User: My antibody Fv covers a surface of loops, strands and a short helix on desulfoferrodoxin from Eubacteriales.

Target: MKQTLTFFRCAHCGAILSELRRGARPLCCGEPMCALTPNAAVASLDRHLPYVEIGGDQLTCRVGIEPHEMTEAHFIEWICLETVKGYQWKRMQLGEDAVPQAEFKIADDLPVACYAYCNLHGLWRTSI

Starting Fv: VH: QVQLQQSGAELVKPGASVKLSCKASGYKNNYYLTQWVKQRPGQGLEWIGEIFQKNGLTNYNQKFKGKATLTVDTSSSTAYMQLSSLTSEDSAVYYCANKTKGLDYWGQGTTLTVSS VL: DVVMTQTPLSLPVSLGDQASISCRSSQSLLDDDGTTYLHWYLQKPGQSPKLLIYKVSNRASGVPDRFSGSGSGTDFTLKISRVEAEDLGVYFCSQSLDDPVTFGGGTKLEIK

A model of the two together, with the target as the first chain:
């Protein structure tokens, strides 16, 4: 059975976790964490959907066709590439990443999906 | 090059529904958004919403929620817009359009006439 | 919703004249990445709109250099240095910074 990459968020402190091995629902701040549903928020698709470009062994994931805003009030926190053999995760840095994108190198592996997390509009996913 | 082909003119009665189509060609994959725009005679343009061809995810102008329903058929590269509970105010030309830098690619438009 | 106001509503010209169309937005169209999301479209009689200028001043492919766009913040201008017959039609400005995308009411460029 193929394990699907799942993210959990604490409603109290905002901590985000993902499991390396599936288990009981994680607890944080004395409460069960909420599983994030990708693409659930009502928000601009052209600024939130991950777009993927593949060239050779390199994959670029850009958050959206029009670049998403990168301010303290509204930004993309991180981008994650899910692969058959695992995942790669990259933090976006305010003040340095004016355009929310990440480049990934893929060797002996295959891309599955790209995720982005917006601090206001939650988790977004595009399958590859 | 990208081309958008829309379905033909429609003449319908008030209270009915209609489903308009927009077939895309020239894309190498389904990673694109289809936008829908309304134009009444002598009036401006109104954005209805957008739909992602890959997975059917939608984003609507609040004004058109309940009036318009956007769907896709990924196997045929076709986007659809259903307009419900038609009134004379729905009589218009409806465009589909796709975006790269602005709305760069437009269909030819579909004229909808709602008449008793 | 961002309101887009165009002036004039009708612009009669002679061929070879300079034409100037104004567009004003109800809020700044400048995004934090330094991009201003203001676009211009031309709809010739009986045709679909076509992108003319994107992001204030960038001409779309195939658009002659007699078309120029300028402006910032909330105030924008489209200029045609020498009007030709093929330029006649209705011009729309549009903003794509905030959803819903909104358009100006249009300016009809016509022969006097």
């Amino acid at each position: 059975m193929k394990q699907t990459l799942t993210f959990f968020r604490c409603a109290h402190c905002g901590a985000i976790l993902s499991e390396l091995r599936r288990g009981a629902r994680p607890l944080c701040c004395g409460e069960p964490m909420c599983a994030l549903t990708p693409n659930a928020a009502v928000a601009s698709l052209d600024r939130h959907l991950p777009y993927v470009e593949i060239g050779g062994d390199q994959l670029t994931c850009r958050v959206g066709i029009e670049p998403h805003e990168m301010t303290e009030a509204h930004f993309i926190e991180w981008i994650c590439l899910e692969t058959v053999k695992g995942y790669q995760w990259k933090r976006m840095q305010l003040g340095e990443d004016a355009v929310p994108q990440a480049e990934f190198k893929i060797a002996d592996d295959l891309p599955v999906a790209c995720y982005a997390y917006c601090n206001l509009h939650g988790l977004w996913r595009t399958s590859i | 090059q990208v081309q958008l082909q829309q379905s033909g003119a429609e003449l319908v009665k008030p209270g009915a529904s209609v489903k308009l189509s927009c077939k895309a060609s020239g894309y190498k994959n389904n990673y694109y958004l289809t936008q829908w725009v309304k134009q009444r005679p002598g009036q401006g343009l109104e954005w209805i919403g957008e739909i992602f061809q890959k997975n059917g995810l939608t984003n609507y102008n609040q004004k058109f929620k309940g009036k318009a329903t956007l769907t896709v058929d990924t196997s045929s590269s076709t986007a659809y817009m259903q307009l419900s509970s038609l009134t004379s105010e729905d009589s218009a030309v409806y465009y589909c359009a796709n975006k790269t830098k602005g709305l760069d690619y437009w269909g030819q438009g579909t004229t909808l006439t709602v008449s008793s | 919703d961002v309101v887009m106001t165009q002036t004039p509503l009708s612009l009669p010209v002679s061929l070879g004249d300079q034409a100037s169309i104004s567009c004003r937005s109800s809020q700044s169209l400048l995004d934090d990445d330094g991009t201003t999301y203001l676009h211009w479209y031309l709809q010739k009689p009986g045709q679909s709109p076509k992108l003319l200028i994107y992001k204030v001043s960038n001409r779309a492919s195939g658009v002659p250099d007699r078309f120029s766009g300028s402006g910032s913040g909330t105030d924008f201008t489209l200029k045609i240095s020498r009007v030709e017959a093929e330029d006649l039609g209705v011009y729309f400005c549009s903003q794509s910074l905030d959803d819903p995308v909104t358009f100006g009411g249009g300016t009809k460029l016509e022969i006097k």

Advisor: Every structure here, and every verdict on binding, is computed rather than measured. Numbering is sequential along each chain. Each variant is made from, and compared with, the template, the best design so far.

User: Heavy-chain F52 packs against the target's L49 and T126. What is the expected outcome of F52L?

Advisor: Probably much weaker binding, and no reliable pose emerges. Leucine may be too small to replace the flat ring.

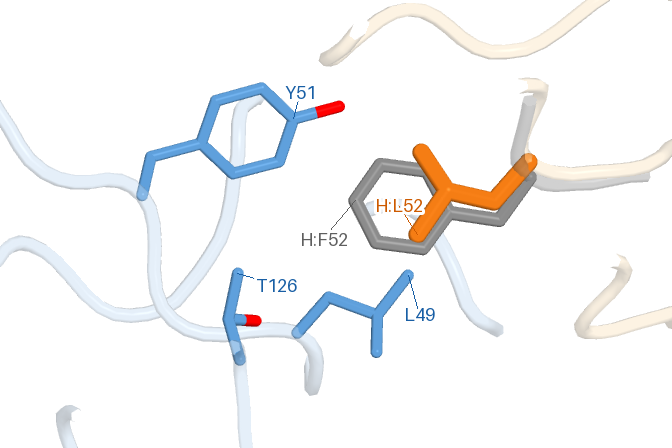
Heavy-chain F52L, overlaid on the template pose near L49 and T126, with the old side chain gray, the new orange and target residues blue. These views use one predicted model apiece and draw its polar contacts as dashes; only those that persist from model to model count as bonds in the text.

User: Heavy-chain L57 touches target N39 and L45, and heavy-chain N59 touches L45. Does F52L+L57F+N59R bind more poorly, as my colleague thinks?

Advisor: Yes, far more poorly in the prediction, with an uncertain pose. F52L alone does that, so the other edits cannot be judged.

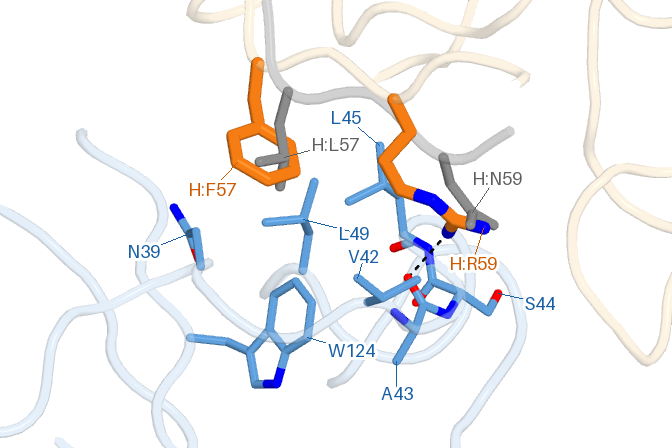
Heavy-chain L57F+N59R near target N39, L45 and L49.

User: Heavy-chain E50 hydrogen-bonds to the target's L45 backbone, while heavy-chain Y32 has no steady contact. Does Y32T+E50R+F52R weaken the interaction?

Advisor: Yes, severely, by prediction, leaving no dependable pose. Arginines may suit the greasy L45 and L49 poorly, but no edit is isolated.

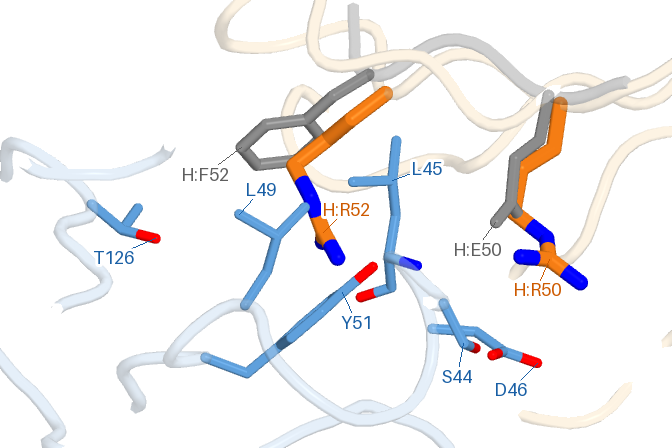
Heavy-chain E50R+F52R, overlaid on the template pose near target L45, D46 and L49.

User: Heavy-chain Y31 rests on target V52 and T126 and hydrogen-bonds to the S127 backbone. How does Y31R change affinity?

Advisor: It probably lowers it sharply, and the pose is unresolved. Flexible, charged arginine likely cannot reproduce tyrosine's combined packing and bonding.

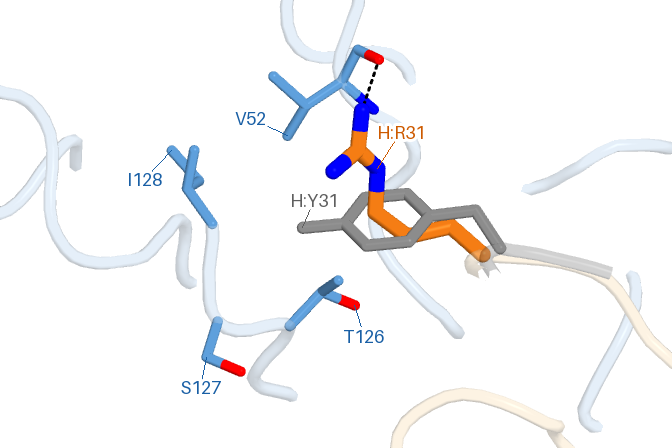
Heavy-chain Y31R near target V52, T126 and S127.

User: Light-chain D32 touches target T71 and lies near E69. Briefly, what should D32S do?

Advisor: It is expected to enhance binding and becomes the template. Serine hydrogen-bonds to the target's M70 backbone and presumably relieves repulsion from E69.

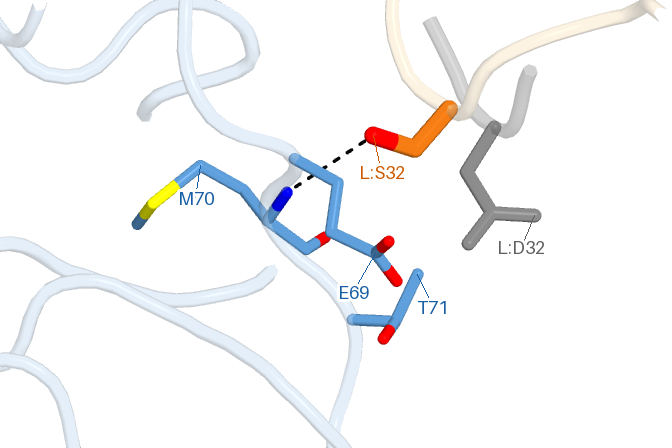
Light-chain D32S near target E69, M70 and T71.

User: Light-chain L97 grazes target R47. What outcome is expected from L97M?

Advisor: Probably unchanged binding, so the template stays. Methionine also just grazes R47, apparently offering little new, though light-chain D33 now touches target A98.

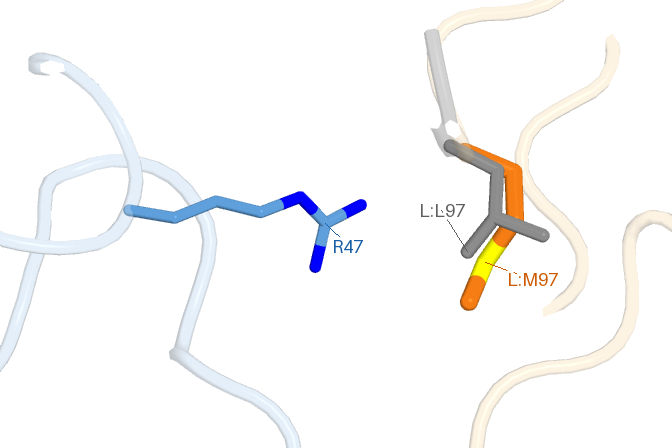
Light-chain L97M near target R47.

User: Light-chain D99 touches target S44, close to the like-charged D46. Is my colleague right that D99L binds more poorly?

Advisor: Yes, predicted binding falls steeply, with no trustworthy pose. Leucine's greasy bulk may fit badly here, outweighing any relief of repulsion.

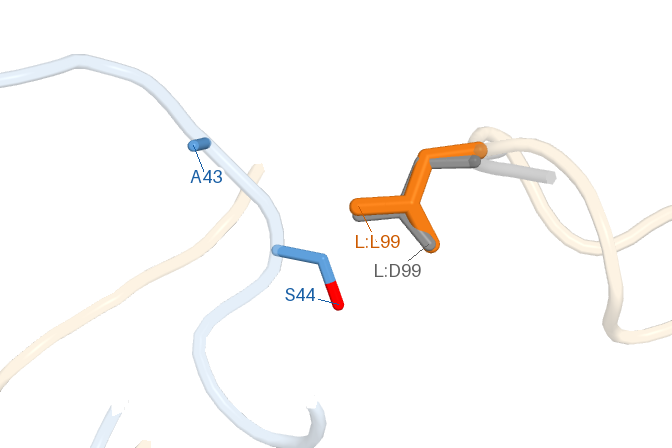
Light-chain D99L, overlaid on the template pose near target A43 and S44.

User: Light-chain D31 forms a salt bridge with target R47 but sits near E69. Does light-chain D31S+L97Y+D99A weaken the interaction?

Advisor: No, the modelled interaction tightens, and this becomes the template. In the light chain, Y97 packs against and hydrogen-bonds to target E69, S31 skims E69, and A99 skims S44. Light-chain S32 and Y37 gain bonds to E69 and R47 respectively. Shedding two acids near an acidic surface may help, but the edits share the credit.

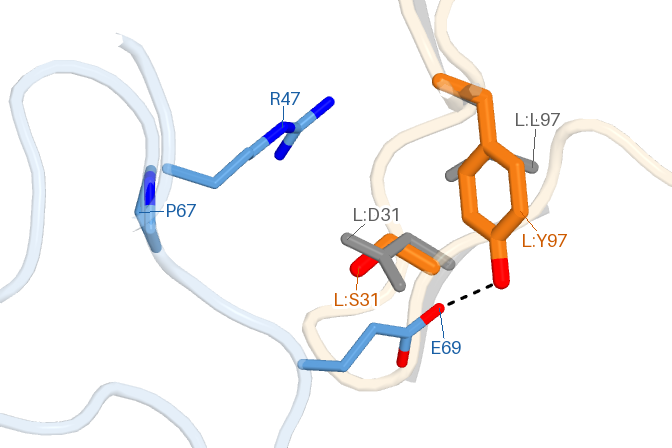
Light-chain D31S+L97Y near target R47 and E69.

User: How does reverting that E69 contact, with light-chain Y97L, change affinity?

Advisor: It probably lowers it. Leucine's backbone bonds to target R47, but the E69 contact and those new S32 and Y37 bonds vanish. This suggests tyrosine supports the local network, so it stays.

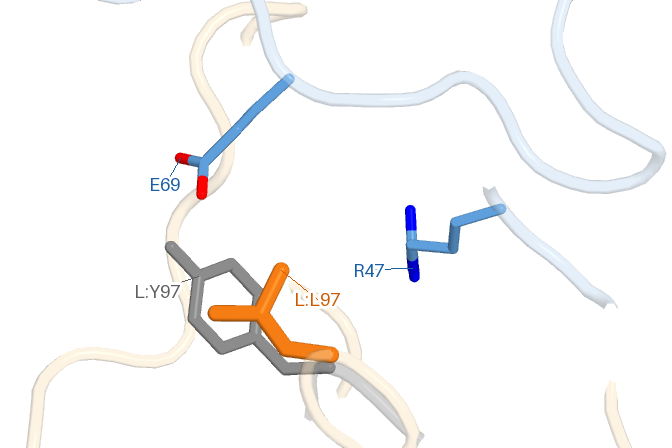
Light-chain Y97L near target R47 and E69.

User: Heavy-chain K28 has no lasting target contact. In short, what should K28T do?

Advisor: It is expected to enhance binding and is carried forward. Threonine makes no lasting contact either, so contacts don't explain the gain.

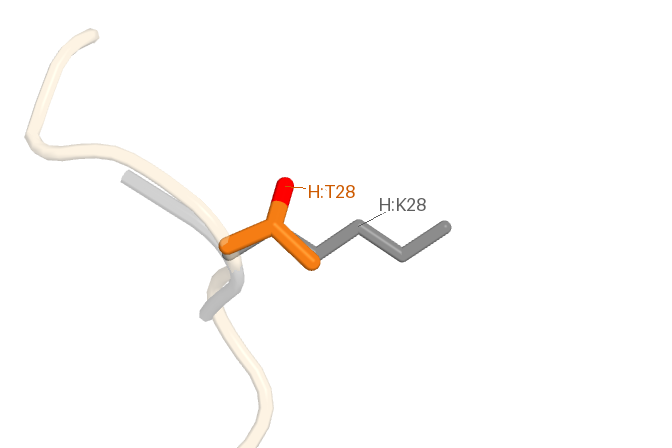
Heavy-chain K28T, with no target residue close enough to draw.

User: Heavy-chain K99 forms a salt bridge with target D46. Light-chain S31 brushes target E69, and light-chain D33 brushes P67, A98 and V99. What is expected from heavy-chain K99L with light-chain S31Q+D33E?

Advisor: Probably unchanged binding, so the template stays. The bridge goes, as do light-chain S32 and Y97 bonds to E69. Meanwhile, Q31 bonds to target R47 and the P67 backbone, and E33 packs against P67 and V99. Gains may offset losses.

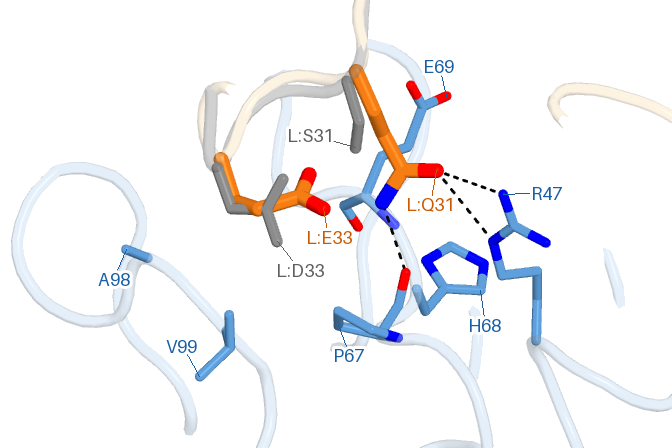
Light-chain S31Q+D33E near target R47, P67, E69 and V99.

User: Heavy-chain N55 and light-chain P100 make no steady contacts. Does heavy-chain N55D with light-chain D33S+P100E bind more poorly, as my colleague suspects?

Advisor: No, it is predicted to bind more strongly and becomes the template. D55 hydrogen-bonds to target S127, including its backbone, S33 packs against E69, and E100 stays out of contact. Heavy-chain K54 reaches target I128, while light-chain S32 trades its M70 bond for T71. The new bonds and one less acid near E69 plausibly help, though no edit is isolated.

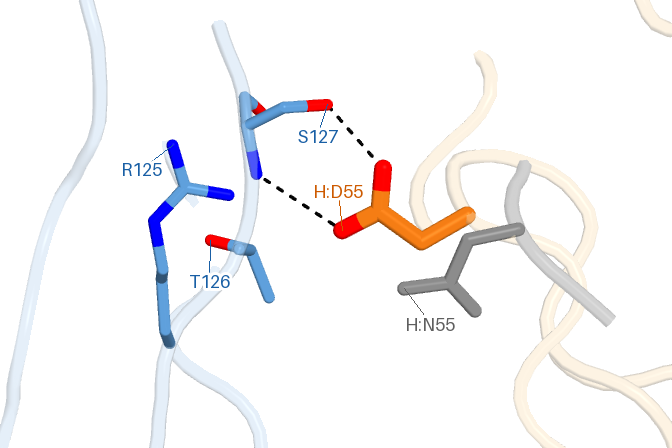
Heavy-chain N55D near target R125, T126 and S127.

User: Heavy-chain Y32 now skims target I65, heavy-chain N59 bonds to the A43 backbone and touches L45, and light-chain S31 touches E69. Does heavy-chain Y32F+N59V with light-chain S31L weaken the interaction?

Advisor: No, it is essentially unaffected in the model, and the template stays. All three keep their packing partners. V59 loses the A43 bond, perhaps offset by new light-chain bonds from S33 to target E69 and Y37 to E66.

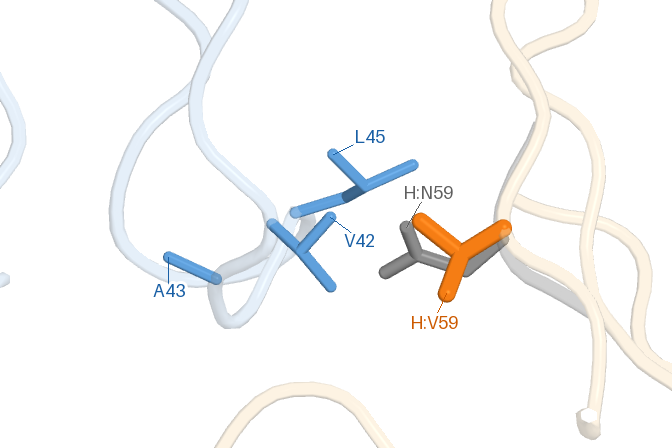
Heavy-chain N59V near target V42, A43 and L45.

User: The light-chain S96 backbone hydrogen-bonds to target R47. How does S96P change affinity?

Advisor: It probably lowers it. Proline loses the bond and hardly reaches R47, perhaps because its ring constrains the loop.

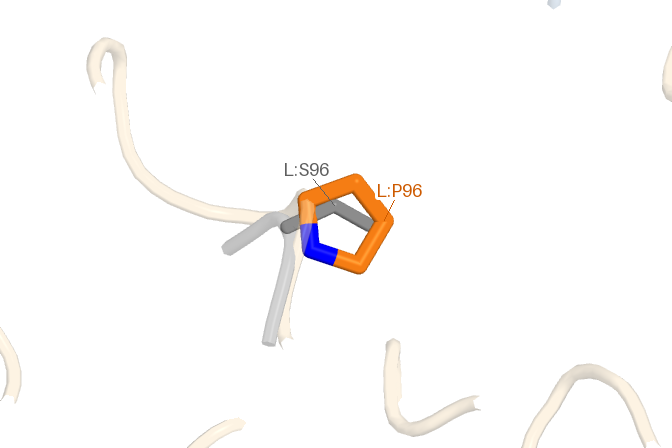
Light-chain S96P, with no target residue close enough to draw.

User: Heavy-chain Y31 now also touches target Y51, while D55 holds S127 and N59 holds A43. Briefly, what should heavy-chain Y31W+D55Y+N59M do?

Advisor: It is expected to diminish binding greatly. W31 leaves target V52, T126 and S127 for L49, P50 and I65, keeping Y51. Y55 retains the S127 bonds, and M59 packs without the A43 bond. Heavy-chain L33, F52 and K54 lose packing, so added bulk may displace neighbours, though the responsible edit is unclear.

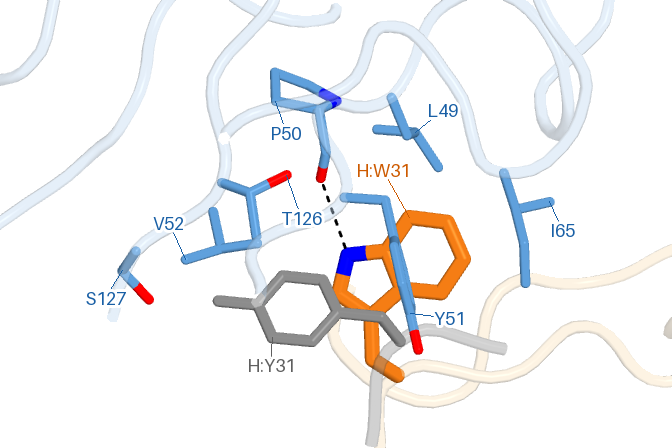
Heavy-chain Y31W near target P50, Y51, V52 and T126.

User: Light-chain Y37 packs against target R47. What outcome is expected from Y37T?

Advisor: Probably much weaker binding. Threonine bonds to R47 and touches E66, but the pose shifts, costing heavy-chain contacts with target V52, I128 and the S127 backbone. The ring likely helps position the whole Fv.

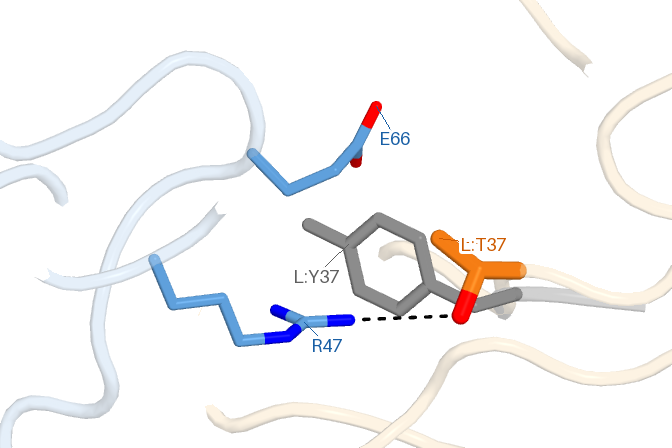
Light-chain Y37T near target R47 and E66, with the old binder overlaid on the new pose.

User: Light-chain S31 touches target E69. My colleague thinks S31Y binds more poorly; is that so?

Advisor: No, predicted binding is comparable, and the template stays. Tyrosine also reaches target H74, and light-chain S33 gains bonds to E69, without evident benefit. This position seems tolerant of size.

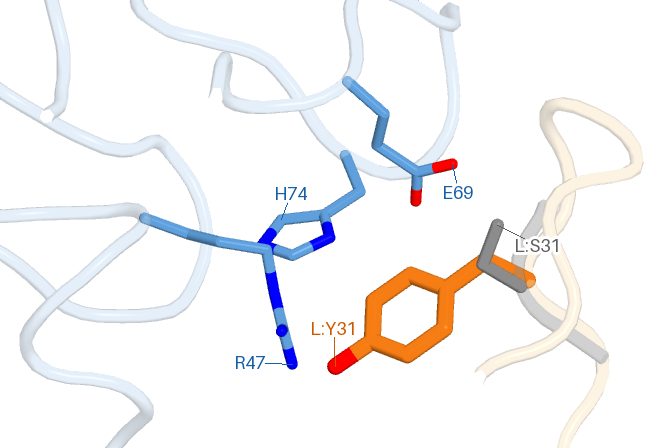
Light-chain S31Y near target R47, E69 and H74.

User: Which design is best overall, and what does this target want?

Advisor: The best carries heavy-chain K28T+N55D and light-chain D31S+D32S+D33S+L97Y+D99A+P100E. It has a confidently modelled interface and is predicted to bind far better than the start.

Final Fv: VH: QVQLQQSGAELVKPGASVKLSCKASGYTNNYYLTQWVKQRPGQGLEWIGEIFQKDGLTNYNQKFKGKATLTVDTSSSTAYMQLSSLTSEDSAVYYCANKTKGLDYWGQGTTLTVSS VL: DVVMTQTPLSLPVSLGDQASISCRSSQSLLSSSGTTYLHWYLQKPGQSPKLLIYKVSNRASGVPDRFSGSGSGTDFTLKISRVEAEDLGVYFCSQSYDAEVTFGGGTKLEIK

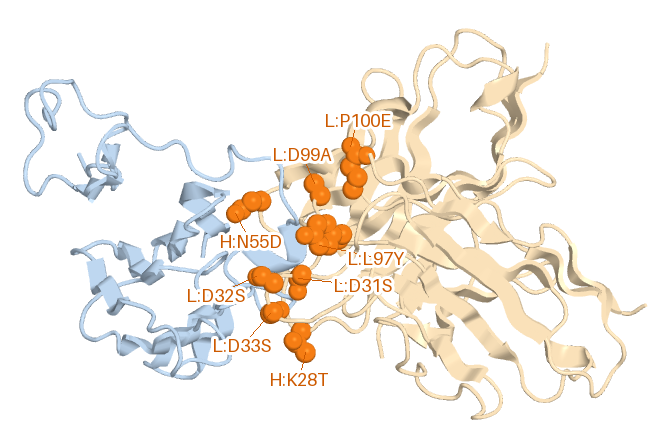
The final complex, with the target pale blue, the binder pale orange and side chains changed from the start as orange spheres.

The predictions favor aromatic rings at heavy-chain Y31 and F52, covering the target's L49, Y51, V52 and T126, and at light-chain Y37, against R47. Light-chain Y97 is preferred over leucine, and S96 should keep its backbone bond to R47. Heavy-chain L33 and L57 supply greasy packing on target L45, while heavy-chain K99 and light-chain K55 pair with D46 and E66, though none of these is tested alone.

Near target E69, the predictions favor neutral residues at light-chain 31 to 33, most clearly serine at 32. A small alanine at light-chain 99 and an S127-bonding aspartate at heavy-chain 55 appear in favorable combinations. Avoid acids facing E69, leucine at light-chain 99, proline at light-chain 96, and giving up the anchoring rings, even for new hydrogen bonds.